User: What is the target?

Model: Adenosine deaminase from Francisella tularensis, possibly just one domain of it.

User: Here is its sequence: MQTKEGLERVAFEFVEDHALDNVIYVEARFCPYFHRNQDLSYAEIIESISAGFARAKQKYDIEAGILVCGMYSLSDDINLELAELCTKYSQIVGYDVAGMDIAGDVSKVLPRTLEFLRNNNVKFTVHSGEFSSISNIKASILSGASRIGHGCNLYKTKDLDLLCEVIALLIDRNIHIESNVSSNVALGIVDSFENHSYQKMLADNISIALNTDDRLMLRNITMTDEYYNAYLKNNLSFEIWLL

And the starting nanobody: QVQLVESGGGLVQPGGSLRLSCAASGSDFRRNIMGWYRQAPGKQRELVAHIFPNDHTDYADSVKGRFTISRDNAKNTVYLQMNSLKPEDTAVYYCNEERPPGLFIPSRGGGPYISWGQGTQVTVSS

What is the site like?

Model: It combines hydrophobic side chains, including the target's Phe30, Phe34, Met71 and Met100, with polar ones such as Ser73. The structures are modeled, so every binding effect is a prediction too. Numbering runs sequentially along each chain. Replacements are in the binder, the residues they contact belong to the target, and each variant builds on the baseline, the best design so far.

User: Take glycine 102 to proline, tyrosine 113 to lysine and isoleucine 114 to tyrosine. The first two make only glancing contacts; the isoleucine rests on Met100 and Phe131. Positive, negative or null for affinity?

Model: Negative, most likely. No reliable pose emerges, so contacts cannot explain it.

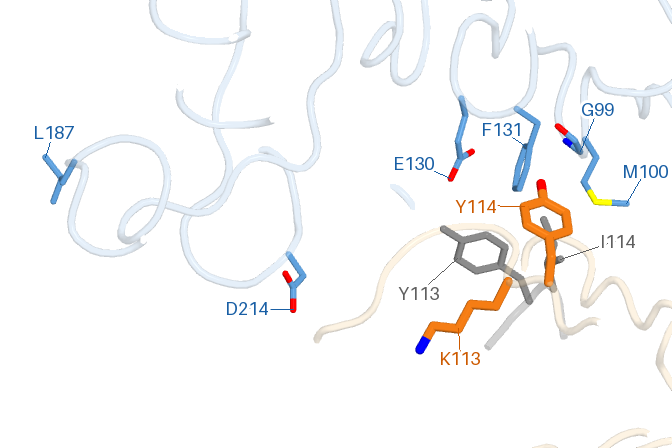
Isoleucine 114 to tyrosine and tyrosine 113 to lysine near Met100, Phe131 and Asp214, with old side chains gray, new ones orange and target residues blue. These views use one predicted model apiece and draw its polar contacts as dashes; the text follows the consensus of the predictions, so the two can differ.

User: Next are histidine 50 to isoleucine, proline 101 to tryptophan, isoleucine 105 to leucine and glycine 109 to valine. The histidine touches Ser73, the proline meets Met71 and Cys31, and the others lack stable contacts. A stronger or weaker candidate?

Model: Much weaker, it seems. The binding mode is uncertain, leaving the cause open.

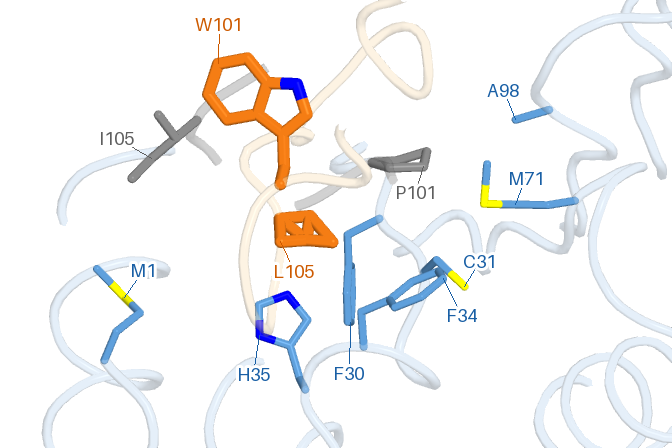
Proline 101 to tryptophan and isoleucine 105 to leucine on the earlier pose, with Cys31 and Met71.

User: Where does isoleucine 33 to phenylalanine, glutamate 98 to glycine and proline 100 to lysine land against the baseline? The old residues cover Phe34 and Met71.

Model: Far below it in the prediction, with no dependable pose. Disturbing three neighbors of one hydrophobic patch may be too much.

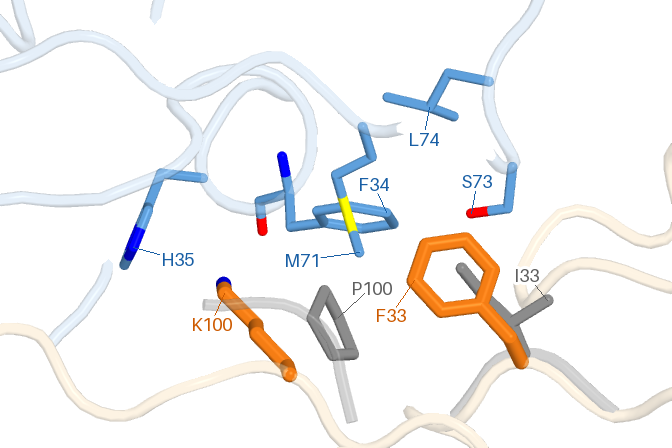
Isoleucine 33 to phenylalanine and proline 100 to lysine on the earlier pose, with Phe34 and Met71.

User: Consider asparagine 96 to leucine, leucine 103 to phenylalanine and glycine 109 to methionine. The asparagine touches Met100, the leucine Phe30 and Ile49, the glycine nothing consistently. Your best estimate for binding?

Model: They preserve it, by this estimate, and the baseline stays. In a shifted pose, the phenylalanine adds Val10, Ala11, Phe14 and Ala28, though this broader packing brings the trio no net gain.

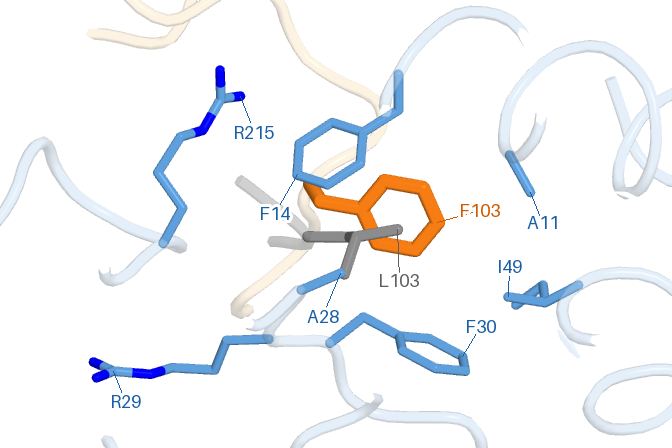
Leucine 103 to phenylalanine near Phe14, Phe30 and Ile49, with the old binder on the new pose.

User: Now asparagine 54 to aspartate, isoleucine 105 to threonine, arginine 108 to glycine and isoleucine 114 to tyrosine. The asparagine grazes Tyr33, positions 105 and 108 lack steady partners, and 114 lies on Met100 and Phe131. Do these strengthen the hold?

Model: Yes, predicted binding strengthens, and all four carry forward. The binder repositions, with the aspartate hydrogen-bonding to Tyr33 and the tyrosine keeping the old packing while bonding to Glu130. Binder Phe104 takes over Ile49. The added bonds may help, though no replacement is isolated.

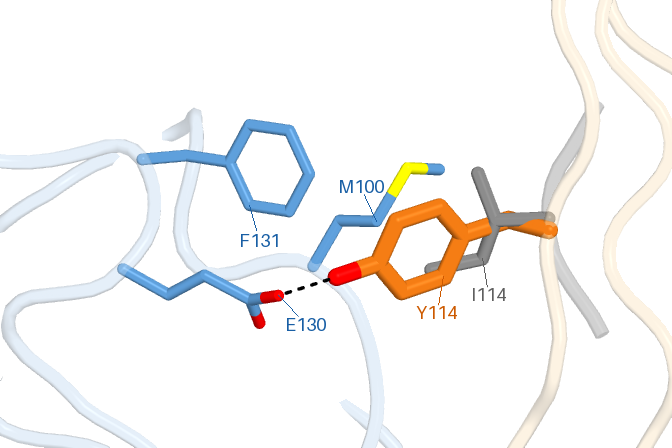
Isoleucine 114 to tyrosine, with Met100, Glu130 and Phe131.

User: Comment on glutamate 98 to arginine, proline 106 to threonine and tyrosine 114 to phenylalanine. The glutamate touches Met71 and bonds to Ser73, the proline brushes Glu27 and Asp214, and the tyrosine has the contacts just described.

Model: They strongly disfavor binding in the model. The pose moves, the arginine ends up on Phe34, and the other two lack stable contacts. Losing the bonds to Ser73 and Glu130 may contribute.

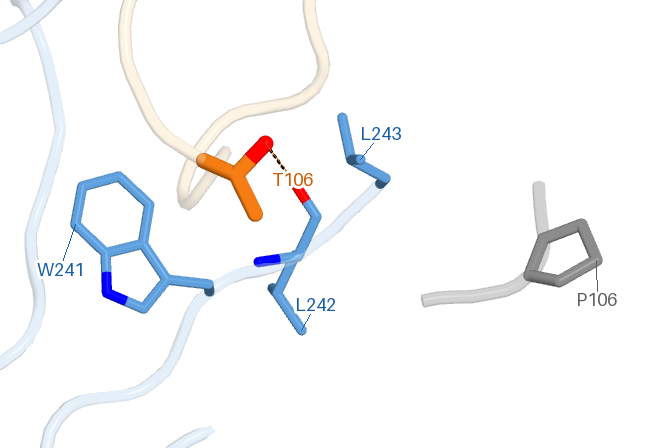
Proline 106 to threonine near Trp241, Leu242 and Leu243, with the old binder on the new pose.

User: Rate glutamate 98 to tyrosine, proline 101 to glutamine, leucine 103 to alanine and tyrosine 114 to proline. Besides the contacts at 98 and 114, the proline touches Cys69 and Met71, and the leucine Leu7, Val10, Phe30 and His35.

Model: Negative for affinity, most likely. The binder shifts, position 98 moves to Phe34, 101 and 114 disengage, and the alanine only grazes Val10. Lost hydrophobic packing is a plausible cause.

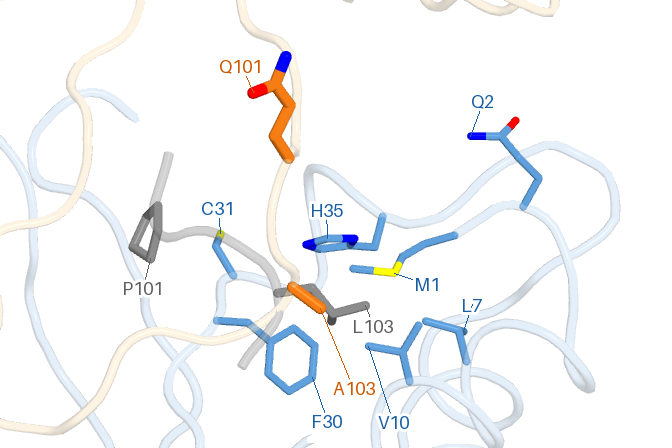
Leucine 103 to alanine and proline 101 to glutamine, with Leu7, Val10 and Phe30.

User: Would phenylalanine 52 to tyrosine, glycine 102 to lysine and phenylalanine 104 to isoleucine make a stronger or weaker candidate? Position 52 touches Ser73 and Leu74, 102 skims Arg29 and Phe30, and 104 sits among Val10, Ala11, Phe14, Ala28 and Ile49.

Model: Far weaker, it seems. The tyrosine bonds to Ser73's backbone, but the isoleucine retains only Val10, probably underfilling the pocket. Lysine near Arg29 could also bring charge repulsion.

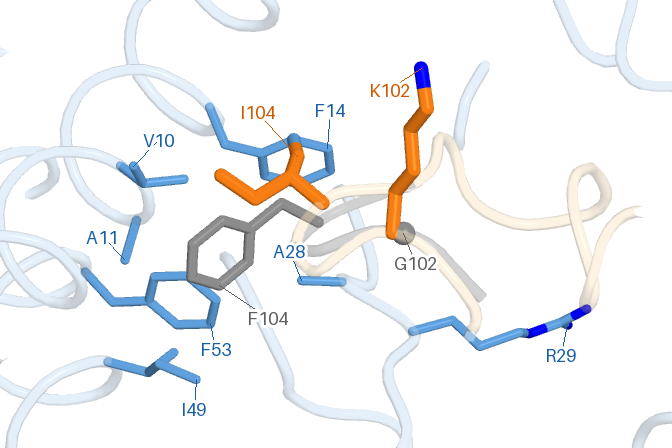
Phenylalanine 104 to isoleucine and glycine 102 to lysine, with Val10, Phe14, Arg29 and Ile49.

User: Where does phenylalanine 52 to alanine, histidine 56 to aspartate and aspartate 58 to asparagine land? Only the phenylalanine has steady partners, Ser73 and Leu74.

Model: Above the baseline, as predicted, so this becomes the new one. The alanine touches Tyr33, while binder Ile33 picks up Ser73 and Leu74. The new aspartate touches Ile78 and bonds to Ser75's side chain and backbone. Removing the ring may let CDR2 settle closer.

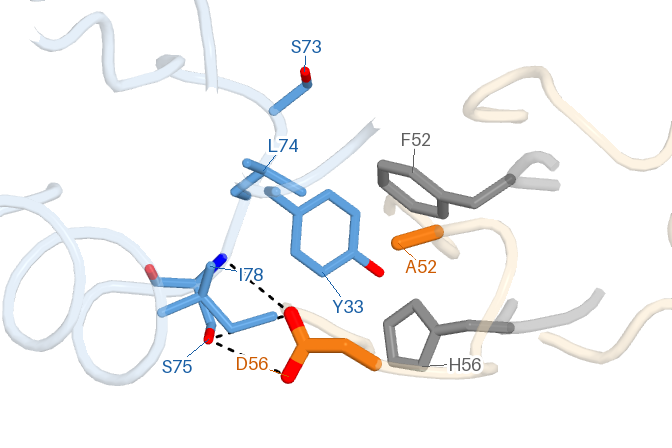
Phenylalanine 52 to alanine and histidine 56 to aspartate, with Tyr33, Ser75 and Ile78.

User: Estimate aspartate 56 to asparagine, asparagine 58 to tyrosine, proline 100 to aspartate and glycine 109 to isoleucine. Position 56 holds Ser75, 58 grazes that loop, 100 rests on Phe34, and 109 has no regular partner.

Model: They greatly weaken binding, by this estimate. Position 100 gains bonds to Cys31 and His35, but the pose changes, the Ser75 bonds vanish, and binder Tyr37 leaves Met100 and Ile102. The losses apparently outweigh the gains.

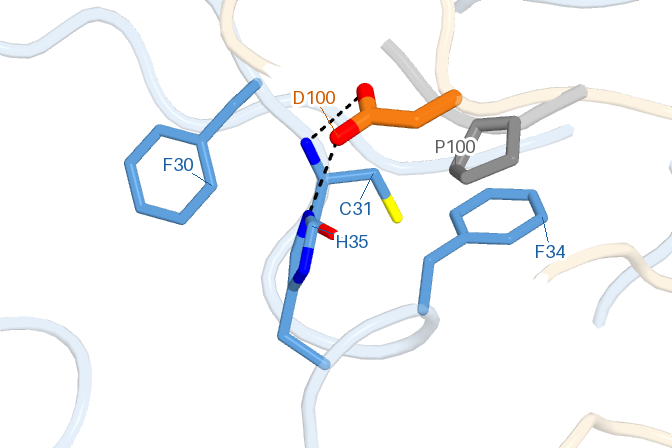
Proline 100 to aspartate near Cys31, Phe34 and His35, with the old binder on the new pose.

User: Does histidine 50 to tryptophan, proline 53 to alanine and threonine 105 to phenylalanine strengthen the hold? The histidine touches Ser73, the proline Phe34, and the threonine lightly meets Val10 and Phe14.

Model: No, modeled binding gets much weaker. The tryptophan spans Tyr33, Ser73 and Leu74, but the other two make no lasting contact and binder Asp54 loses Tyr33. The bulky ring may displace CDR2.

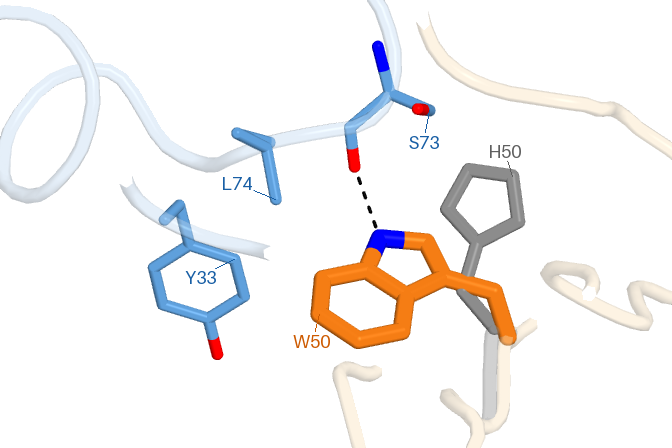
Histidine 50 to tryptophan near Tyr33, Ser73 and Leu74, with the old binder on the new pose.

User: Comment on arginine 31 to tyrosine, proline 100 to valine and tyrosine 114 to leucine. The arginine grazes Phe34 and the proline rests on it. The tyrosine covers Gly99, Met100 and Phe131, bonding to Met100's backbone.

Model: They disfavor predicted binding. Phe34 contacts persist, but leucine loses Gly99 and the hydrogen bond, suggesting that hydrophobicity alone falls short there.

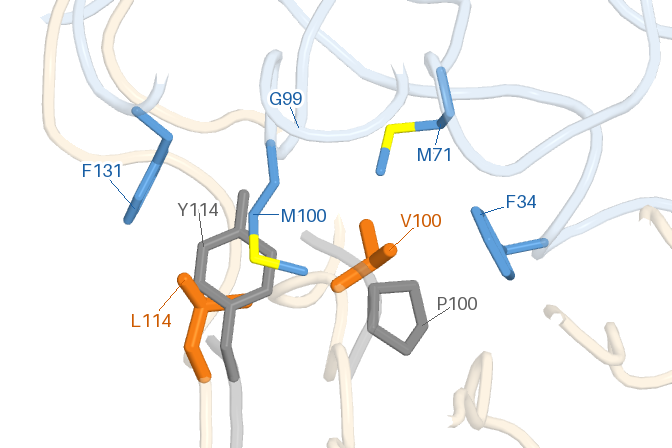
Tyrosine 114 to leucine and proline 100 to valine, with Phe34, Met100 and Phe131.

User: Rate arginine 31 to tyrosine, aspartate 56 to arginine and tyrosine 114 to aspartate. The originals meet Phe34, Ser75 and the Met100 patch, respectively.

Model: Strongly negative for affinity, most likely. The pose shifts, the new arginine keeps only Ile78, and position 114 detaches. Two anchors seem to go at once.

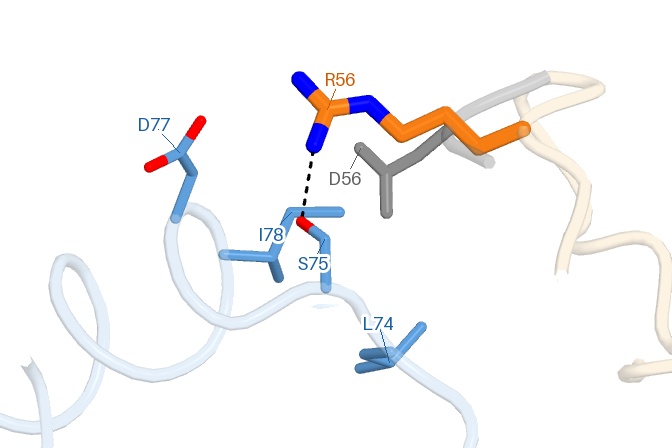
Aspartate 56 to arginine, with Ser75, Asp77 and Ile78.

User: Try arginine 30 to serine, proline 53 to tyrosine and proline 112 to isoleucine. The arginine has no steady partner; the prolines touch Phe34 and Met71, respectively. Stronger or weaker?

Model: Stronger, it seems, and all three join the baseline. The tyrosine lies against Tyr33 and Phe34, bonding to Tyr33's backbone, and the isoleucine reaches Ala98 as well as Met71. Larger side chains probably cover these hydrophobic surfaces better.

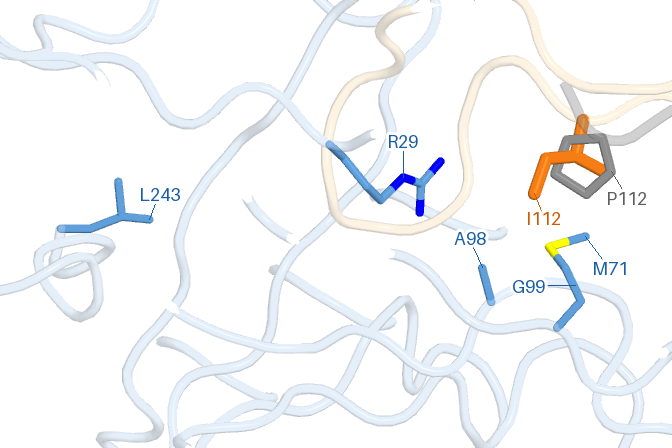
Proline 112 to isoleucine, with Met71 and Ala98.

User: Where does tyrosine 53 to methionine, glycine 108 to glutamine and tyrosine 114 to asparagine land? Position 53 holds Tyr33 and Phe34, the glycine's backbone bonds to His150 and Glu178, and 114 holds Gly99 and Met100.

Model: Below the baseline in the prediction. The methionine keeps both partners, but the binder shifts, the glutamine disengages, and the asparagine touches Met100 without bonding. There may be little room for a side chain at 108.

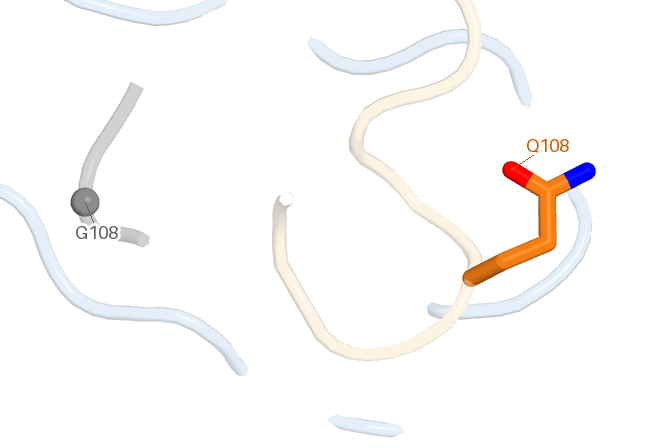
Glycine 108 to glutamine, with the old binder on the new pose and no target residue close enough to draw.

User: Your estimate for tyrosine 53 to threonine, isoleucine 112 to glutamate and tyrosine 114 to aspartate? The originals cover Tyr33 and Phe34, Met71 and Ala98, and Gly99 and Met100.

Model: They weaken binding, by this estimate. Of their contacts, only Met100 survives, and binder Asp54 loses Tyr33. Small polar or charged groups probably suit these surfaces poorly.

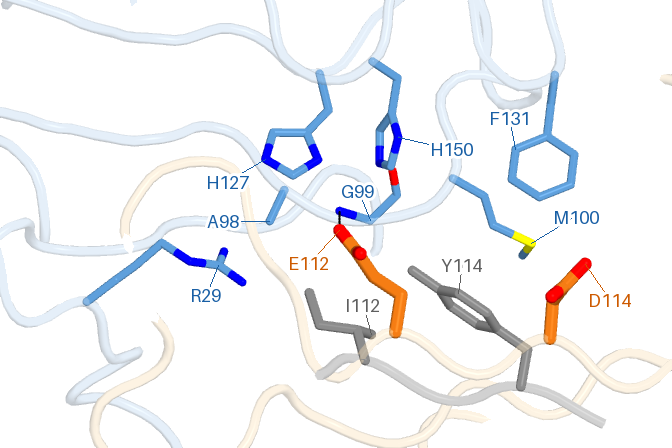
Tyrosine 114 to aspartate and isoleucine 112 to glutamate, with Ala98, Gly99 and Met100.

User: Does tyrosine 53 to phenylalanine, threonine 105 to methionine and proline 106 to asparagine strengthen the hold? The tyrosine holds Tyr33 and Phe34, the other two bond to Arg29, and the proline also touches Thr212 and Asp213.

Model: No, predicted binding stays roughly where it was, as does the baseline. The phenylalanine keeps the packing without the hydrogen bond, and both other positions still bond to Arg29. Preserving those features may be enough.

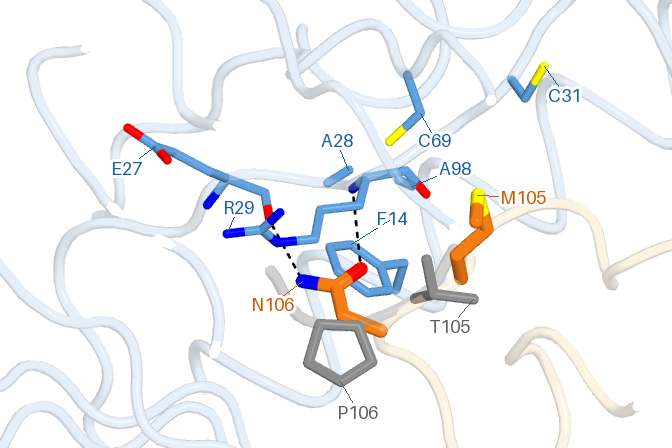
Proline 106 to asparagine and threonine 105 to methionine, with Glu27, Arg29 and Cys69.

User: Which design is best overall?

Model: The baseline that acquired serine 30, tyrosine 53 and isoleucine 112. It is predicted to bind far better than the start, with a confidently modeled interface.

Its sequence: QVQLVESGGGLVQPGGSLRLSCAASGSDFSRNIMGWYRQAPGKQRELVAHIAYDDDTNYADSVKGRFTISRDNAKNTVYLQMNSLKPEDTAVYYCNEERPPGLFTPSGGGGIYYSWGQGTQVTVSS

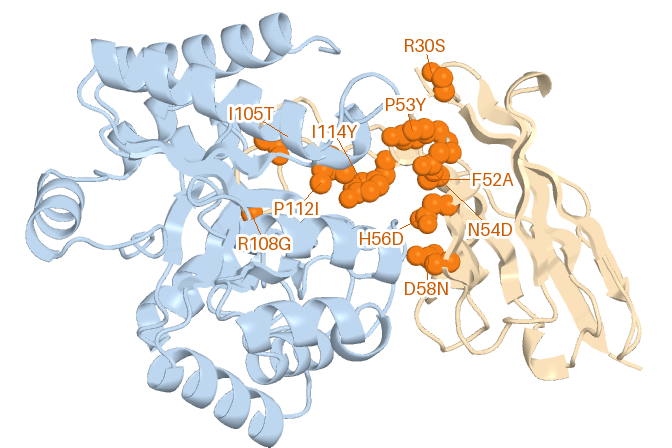
The final complex, target pale blue and binder pale orange, with side chains that differ from the start as orange spheres.

User: What does this target want from a binder?

Model: Replacements came in groups, so individual roles are inferred. The predictions favor large hydrophobic residues at binder positions 103 and 104 for the pocket around the target's Val10 and Phe30. They favor isoleucine at 112 against Met71, and tyrosine at 114 on Met100, alongside binder Tyr37 and Trp116. In CDR2, they favor a small residue at 52, an aromatic ring at 53 against Tyr33 and Phe34, and aspartates at 54 and 56, the first bonding to Tyr33 and Arg36, the second to Ser75. Glutamate at 98 supplies a bond to Ser73, and glycine at 108 lets the backbone reach His150 and Glu178.

They argue against shrinking 103 or 104, adding bulk at 50 or 108, putting charge at 112 or 114, and giving up the bonds to Ser75.